The surface covered by this nanobody combines a helix, a neighbouring stretch of β-strand and the loop that joins them. It belongs to a DUF1499 domain-containing protein from Hyphomonadaceae, and the sequence shown may be one domain of that protein.

Target: MLNMSLKTVALCCASSLLLMACATTPAPAGDWLSFATLEPGLPTNRALACDPDICLAADASRPTATYDVSAKAVAAALLKLEPSADFRTEANGDIRARYVDTTAILRFRDDVDVLIRPVTDTSAKVAIYSRSRVGLSDLGKNGARIEALEKDLVTEFAG

Starting binder: EVQLVESGGGLVQPGRSLTLSCAASGFTFSESLMGWYRQAPGKQRELVAAIWFTIAYYADSVKGRFTISRDNAKNSIYLQMNSLRPEDTALYYCAKQRDRGNWVRLTGPYDYWGQGTQVTVSS

Here is the predicted structure of the unmutated complex.
Amino acid sequence: MLNMSLKTVALCCASSLLLMACATTPAPAGDWLSFATLEPGLPTNRALACDPDICLAADASRPTATYDVSAKAVAAALLKLEPSADFRTEANGDIRARYVDTTAILRFRDDVDVLIRPVTDTSAKVAIYSRSRVGLSDLGKNGARIEALEKDLVTEFAG
Amino acid sequence: EVQLVESGGGLVQPGRSLTLSCAASGFTFSESLMGWYRQAPGKQRELVAAIWFTIAYYADSVKGRFTISRDNAKNSIYLQMNSLRPEDTALYYCAKQRDRGNWVRLTGPYDYWGQGTQVTVSS
């Protein structure tokens, strides 16, 4: 009985499909990142800003930013900056956002997930996970994106 | 059955104001993403403004002039249109996305549409 040809075909097809799926398939809309269980791995093509009370399974590379505005005000600012983002409310009051950022020059697609946690009625903290879909190194791009987003949010609150 | 009924359109002079209303029924209104679209003759339909809870989005062409709001007690959204220009002339539609569980995307797609209300800005 020849089981090797079926396994070989499945392996080749699986390899080709995995490569094409990684390059072309977005994450499903119903499967949201869990910050609580996130294990980001090596930071060569990703960056995380998070606190231990949000990211229970990860060592954050930097703390969350905290803002003197409500979680809903942060969400409104983020919506202006990223109009194509998906938004979701959580039962515990957190607001989630997710979007894909494409660089104009290199056309790489990076996934960005945001968790906005109300701290008080007039303050919130913001966790951000940014990672490249492909490539071994992002040349610091994902970390720079987090810093740029945090700065842009401050600008939106002033205006 | 989802129903969206627009009203408040009309003929106005440039620089004047109008308020559009959209009465909604057949779904949980307070959690839904609602939007205003417009379609000028010969052009594609474009998103003008959207609202989710109290979080609002505006197209660049209307920022500072238009305000979207919602009244959950009346199951209605509104579009306050100030400083109207001839290029605001269009058929204005109220729109709603289908339910996707607990998440939304303000840029679309939208699945339910009203009949539209005409806004004409002319001398």

Residues are numbered sequentially along each chain, not by an antibody scheme. From the binder's CDR2 loop, Trp52 and Phe53 lie against the target strand at Phe87 to Thr89, while Ile55 meets the helix. Binder residues Asn102 to Thr107, in CDR3, reach across strand, helix and loop. Every structure and binding outcome described here is computed rather than measured. Each step makes one substitution in the best design so far.

Against the target, N102G makes for a better predicted binder and is carried forward. The binder's Asn102 rests against target Arg88 and hydrogen-bonds to the backbone of Thr89, whereas glycine only grazes Phe87 and Arg88. Lost contacts do not explain a gain. Glycine may allow CDR3 a backbone shape that is harder to reach with a side chain present.

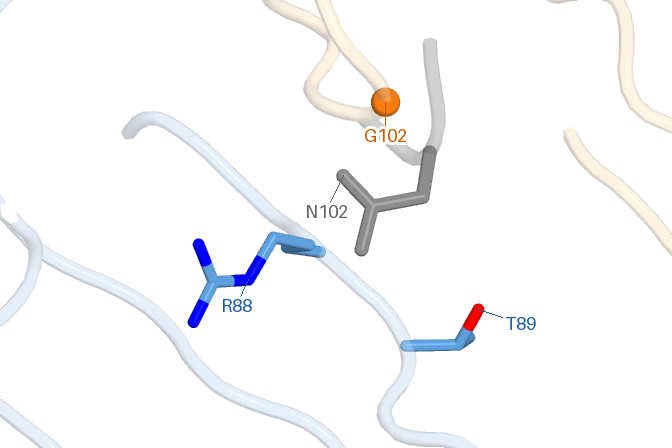
N102G beside target Arg88 and Thr89, with the old side chain in gray, the new residue in orange and the target's residues in blue. Throughout, dashed lines are the polar contacts of just the one model drawn; the discussion ignores those that don't recur across predictions.

Judged against the best design so far, the R105H variant's predicted hold on the target is far looser. Binder Arg105 forms a salt bridge with target Asp86, lies against Ser84 and hydrogen-bonds to its backbone. With histidine, no reliable bound arrangement emerges. Shorter and mostly uncharged, histidine probably cannot replace those polar links, so arginine stays.

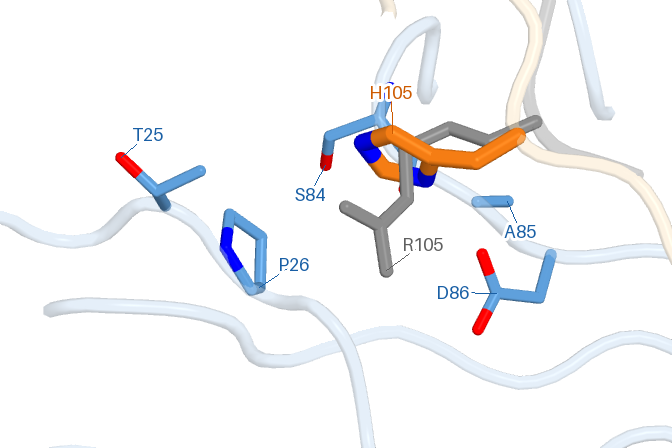
R105H near target Pro26, Ser84 and Asp86.

With V104F, the binder is predicted to perform much like the best design so far, and valine is retained. Either residue leans on target Phe87 and shares a main-chain hydrogen bond with it. Elsewhere, binder Trp52 gains target Ile95 while binder Ile55 loses target Ala75. The larger hydrophobic side chain seems to be accommodated without adding much.

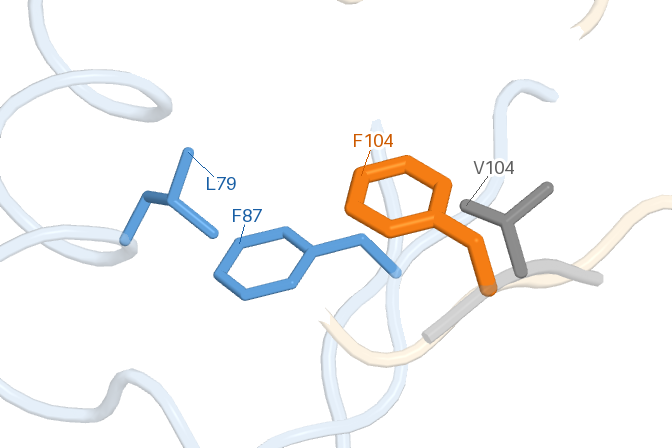
V104F with target Leu79 and Phe87.

W52L makes for a far worse binder in the prediction and is set aside. The binder's Trp52 spans target Phe87, Arg88 and Thr89, but leucine reaches only Phe87, and binder Ile55 also parts from target Ala75. The broad, flat indole ring apparently covers a length of strand that a smaller side chain cannot.

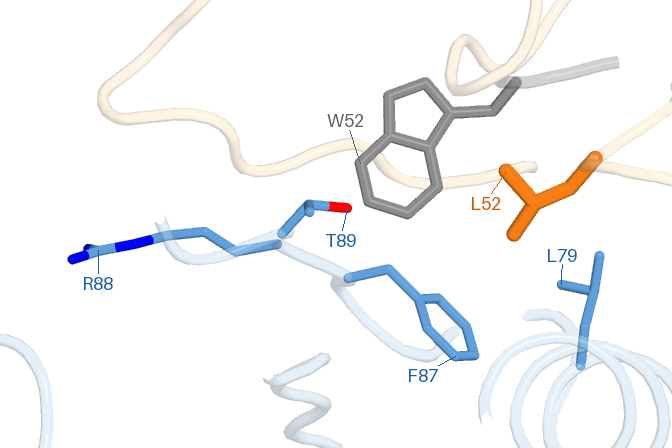
W52L with target Leu79, Phe87, Arg88 and Thr89.

The V104Y variant's modelled hold is far looser than that of the best design so far. Tyrosine preserves the main-chain hydrogen bond to target Phe87 but loses valine's packing against it. Binder Ile55 also leaves target Lys72 and Ala75, and binder Thr107 leaves target Pro83. Since phenylalanine is tolerated here, the likely difficulty is the added hydroxyl, which may lack room or a polar partner. Valine remains.

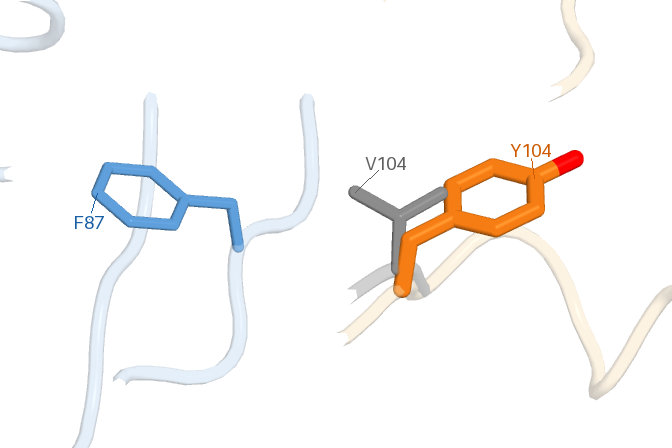
V104Y beside target Phe87.

Carrying W52I, the binder is expected to underperform the best design so far by a wide margin. Tryptophan's contacts along the target strand give way to a faint touch on Leu79, and binder Ile55 again loses target Ala75. Together with the leucine result, this suggests that hydrophobicity alone is not enough at position 52, where tryptophan is kept.

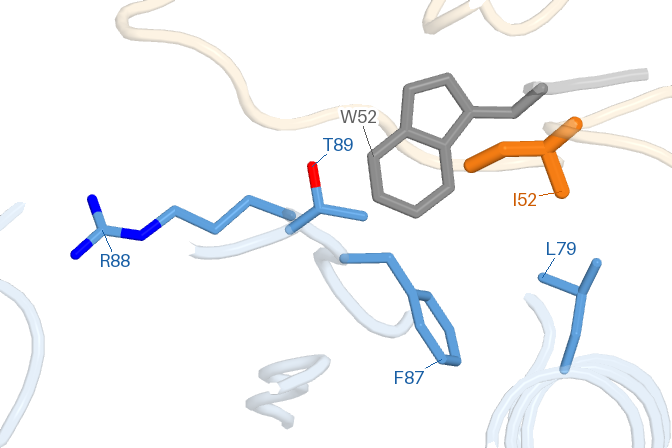
W52I among target Leu79, Phe87, Arg88 and Thr89.

Against the target, W103Y makes for a much poorer predicted binder and is not adopted. Binder Trp103 sits against target Trp32 and Asp86. Tyrosine stays on Asp86 and adds a hydrogen bond to it, but loses Trp32. The binder also shifts: its Trp52 leaves target Arg88 and Thr89 for Ala75, Ala76 and Leu79 on the helix, and its Phe53 loses target Thr89. The new hydrogen bond seems a poor exchange for a large ring that helps set the binder's position.

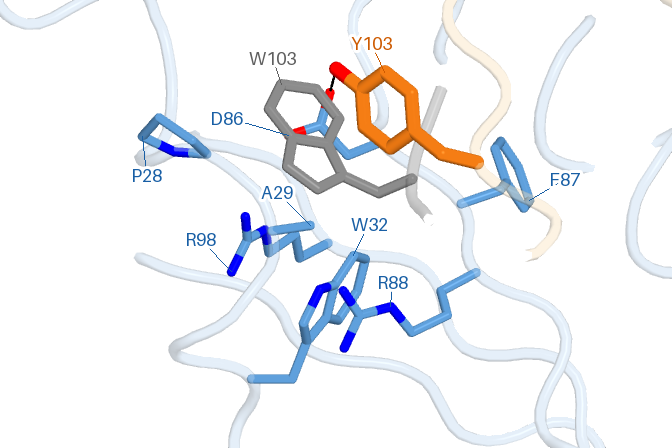
W103Y with target residues including Trp32, Asp86, Arg88 and Arg98.

Compared with the best design so far, the I55E variant has a looser computed hold, so isoleucine stays. Binder Ile55 lies across target Lys72, Ala75 and Ala76, of which glutamate keeps only Ala76. The binder moves, with its Trp52 trading target Arg88 and Thr89 for Ala75, and its Phe53 trading target Thr89 for Lys72. A carboxylate probably suits this alanine-rich face poorly, even with a lysine nearby.

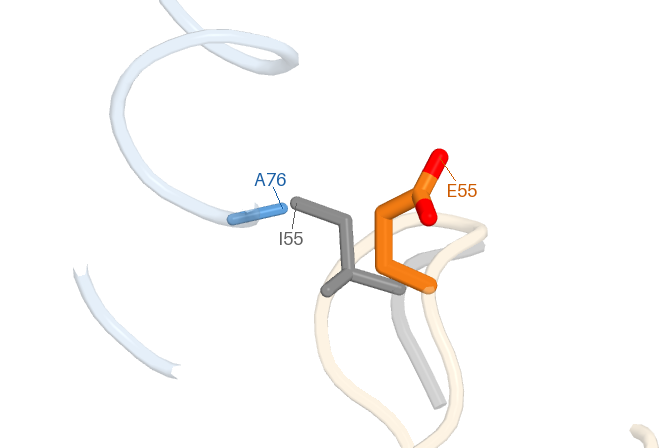
I55E beside target Ala76, with the old binder laid onto the new pose.

With R105P, the binder is predicted to fall far short of the best design so far, and arginine is retained. The variant cannot be placed on the target with confidence. Proline has no charge to offer target Asp86 and no hydrogen-bond donor for the Ser84 backbone, and it may also distort CDR3. As with histidine, losing arginine's polar links is a plausible cause.

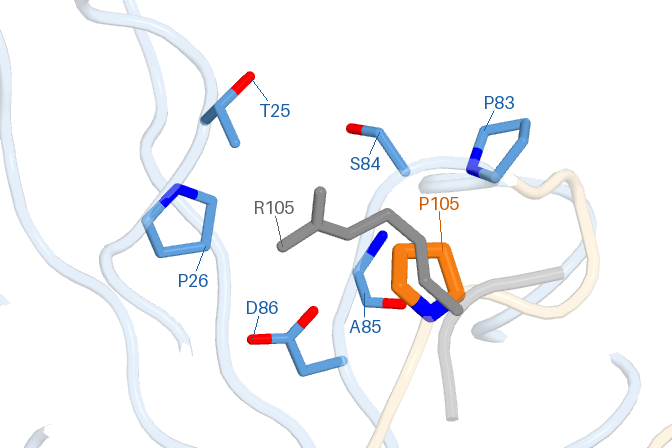
R105P, laid onto the earlier design's pose, near target Pro83, Ser84 and Asp86.

I55N makes for a far worse modelled binder and is dropped. Where isoleucine fits against target Lys72, Ala75 and Ala76, the asparagine variant finds no dependable placement. Asparagine is close to isoleucine in size and carries no charge, so polarity itself appears unwelcome on this part of the helix.

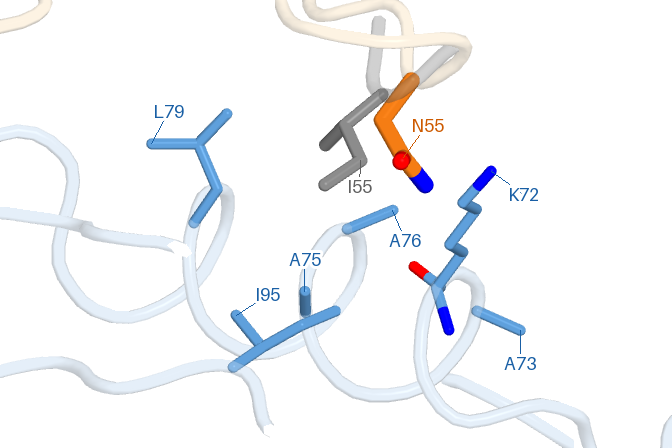
I55N, laid onto the earlier design's pose, near target Lys72, Ala75, Ala76 and Leu79.

Judged against the best design so far, the W52Y variant's predicted grip is much weaker. Like leucine, tyrosine keeps target Phe87 but loses Arg88 and Thr89. An aromatic ring as such does not seem sufficient. All three replacements point to the size and shape of the binder's Trp52, which stays in place.

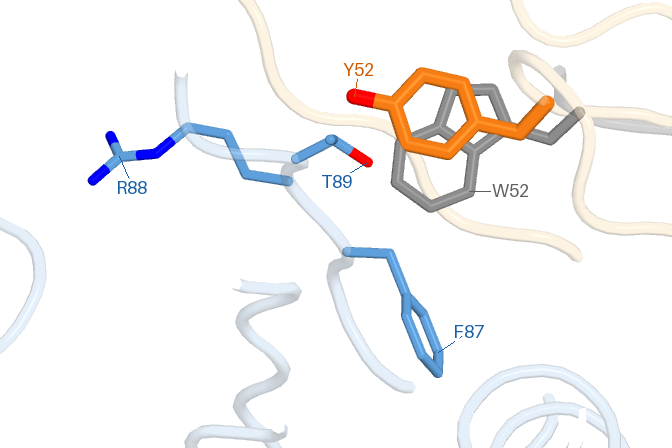
W52Y against target Phe87, Arg88 and Thr89.

The binder bearing I55D is computed to perform far below the best design so far, and is discarded. No trustworthy complex replaces the one in which isoleucine covers the target helix. Aspartate, asparagine and glutamate would all be costly to strip of water against a nonpolar surface. Glutamate's milder penalty may reflect a longer chain that can hold its charge farther out.

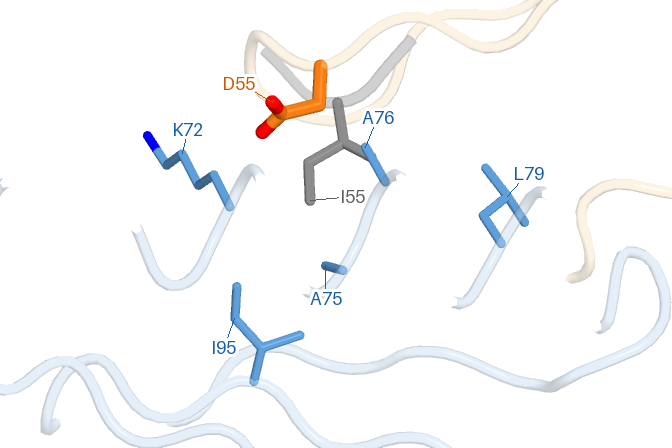
I55D, laid onto the earlier design's pose, near target Lys72, Ala75, Ala76 and Leu79.

Against the target, L106G makes for a far worse predicted binder, so leucine is kept. Binder Leu106 contacts target Leu79 on the helix, and without its side chain the binder has no convincing bound position. Glycine presumably leaves a hydrophobic patch uncovered and may loosen CDR3. Its benefit at position 102 does not extend to this part of the same loop.

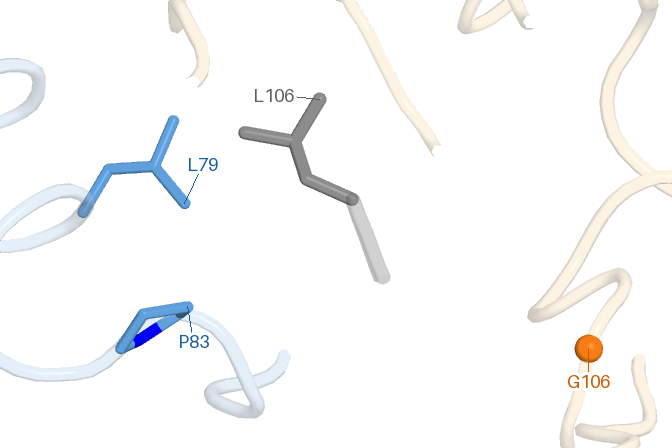
L106G, laid onto the earlier design's pose, with target Leu79 and Pro83.

The T107I variant's modelled hold is neither clearly firmer nor looser than that of the best design so far. Binder Thr107 rests on target Pro83, and isoleucine keeps that contact while adding Ser84. Both side chains branch at the β-carbon, and the site appears to accept either the polar or the nonpolar version. Threonine is retained.

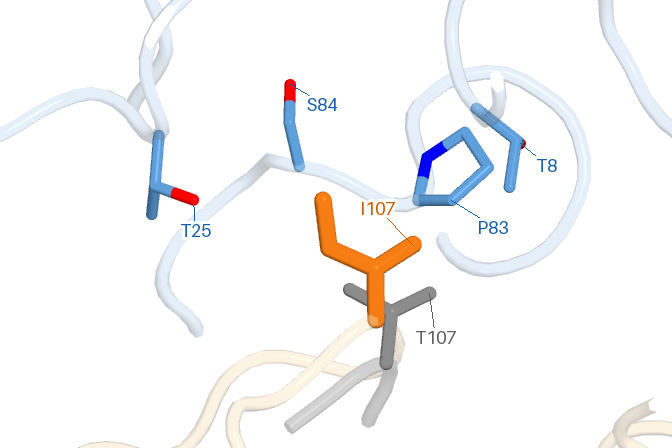
T107I with target residues including Pro83 and Ser84.

With G102A, the binder is predicted to underperform the best design so far by a large margin. Glycine only brushes target Phe87 and Arg88, and alanine brushes these and Thr89, so the contacts offer little explanation. That both alanine and asparagine trail glycine suggests a backbone conformation or tight turn that disfavors a side chain. Glycine stays.

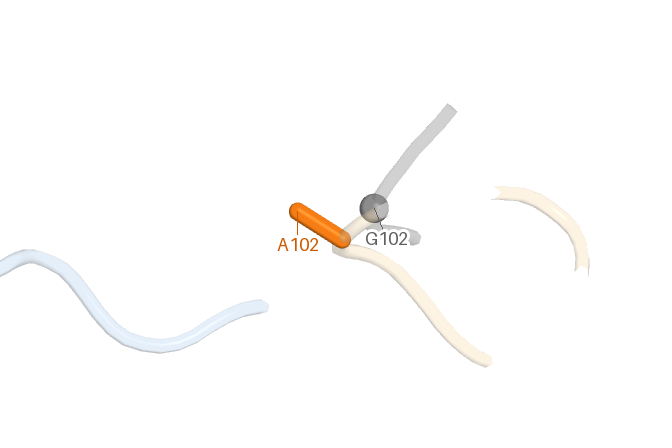
G102A, with no target residue close enough to be drawn.

W103S makes for a worse binder in the prediction and is not kept. Tryptophan's packing against target Trp32 and Asp86 dwindles to glancing contact with Trp32 and Phe87. Both replacements at this position argue for the large indole surface. Serine costs less than tyrosine, perhaps because it leaves a gap without pushing the binder into another position.

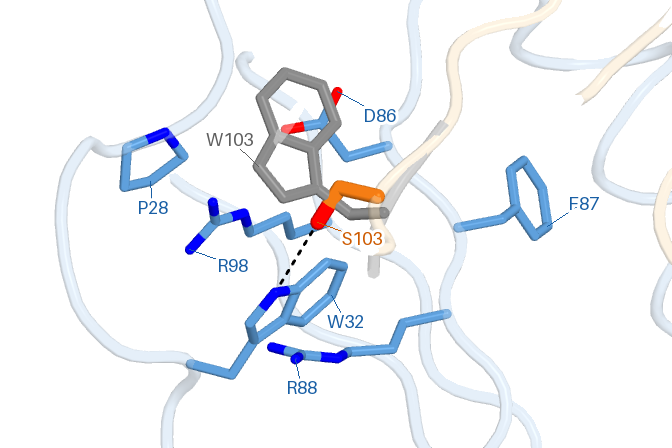
W103S with target residues including Trp32, Asp86, Phe87 and Arg88.

Judged against the best design so far, the F53L variant's predicted hold is firmer, and the substitution joins N102G. Binder Phe53 lies against target Thr89, which leucine scarcely reaches, and binder Ile55 loses target Ala75. These contacts do not account for the improvement. A smaller hydrophobic side chain may simply be easier to fit beside the binder's Trp52.

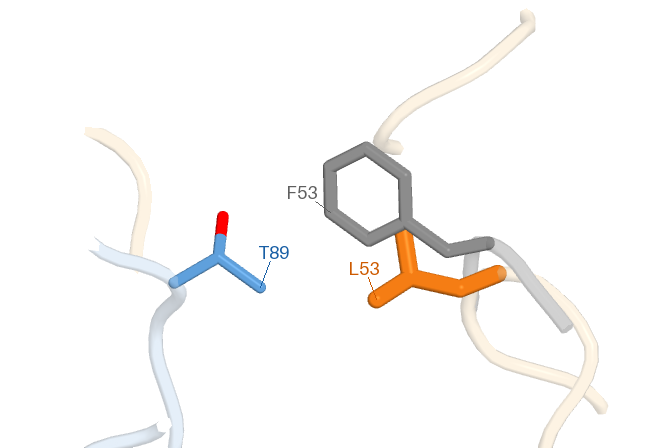
F53L beside target Thr89.

With L106F added, the binder is predicted to outperform the best design so far, and the substitution is kept. Leucine contacts target Leu79 and Pro83, whereas phenylalanine bridges Leu79 on the helix and Phe87 on the strand. The binder resettles, bringing its Leu53 onto target Lys72, its Tyr57 onto target Leu79, and its Gly101 backbone into a hydrogen bond with target Arg88. It gives up a hydrogen bond from its Thr54 to target Lys72 and a main-chain one from its Thr107 to target Pro83. Binder Lys63 also moves clear of the like-charged target Lys80. The ring plausibly fills the space between helix and strand better, though the accompanying rearrangement may contribute.

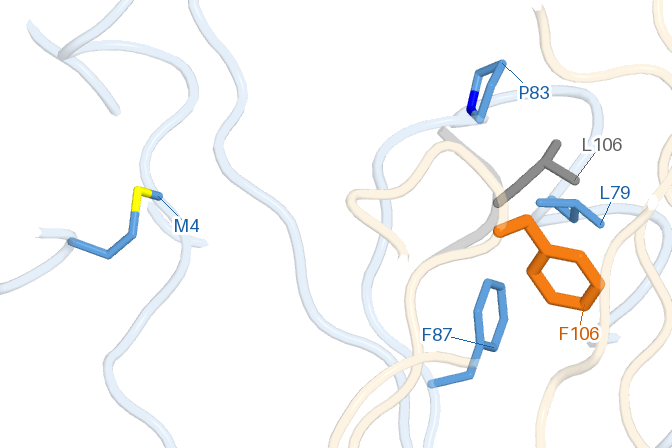
L106F with target Met4, Leu79, Pro83 and Phe87.

The best design overall is F53L/N102G/L106F, which has a confidently modelled interface and is predicted to bind far better than the starting binder.

Final binder: EVQLVESGGGLVQPGRSLTLSCAASGFTFSESLMGWYRQAPGKQRELVAAIWLTIAYYADSVKGRFTISRDNAKNSIYLQMNSLRPEDTALYYCAKQRDRGGWVRFTGPYDYWGQGTQVTVSS

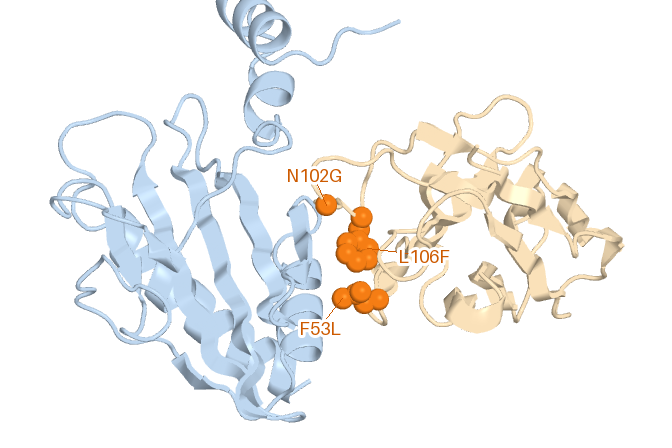
The whole final complex, with the target in pale blue, the binder in pale orange and the side chains that differ from the start as orange spheres.

For this target, the predictions favor broad aromatic cover of the strands, supported by a few polar links. In the final complex, binder Trp52 spans target Phe87 to Thr89 and Ile95, while binder Trp103 reaches target Trp32, Asp86 to Arg88 and Arg96 to Arg98. Arginine is favored at binder position 105, where it pairs with target Asp86 and hydrogen-bonds to the backbones of Thr24 and Ser84. Binder position 104 bonds through its main chain to target Phe87 and accepts valine or phenylalanine.

Along the helix, the predictions favor nonpolar binder side chains: isoleucine at 55, leucine over phenylalanine at 53, and phenylalanine over leucine at 106. Position 102 fares best as glycine, and 107 takes threonine or isoleucine. The predictions weigh against shrinking either tryptophan, replacing the arginine, placing a polar or acidic group at 55, putting tyrosine at 104, adding a side chain at 102 or removing the one at 106.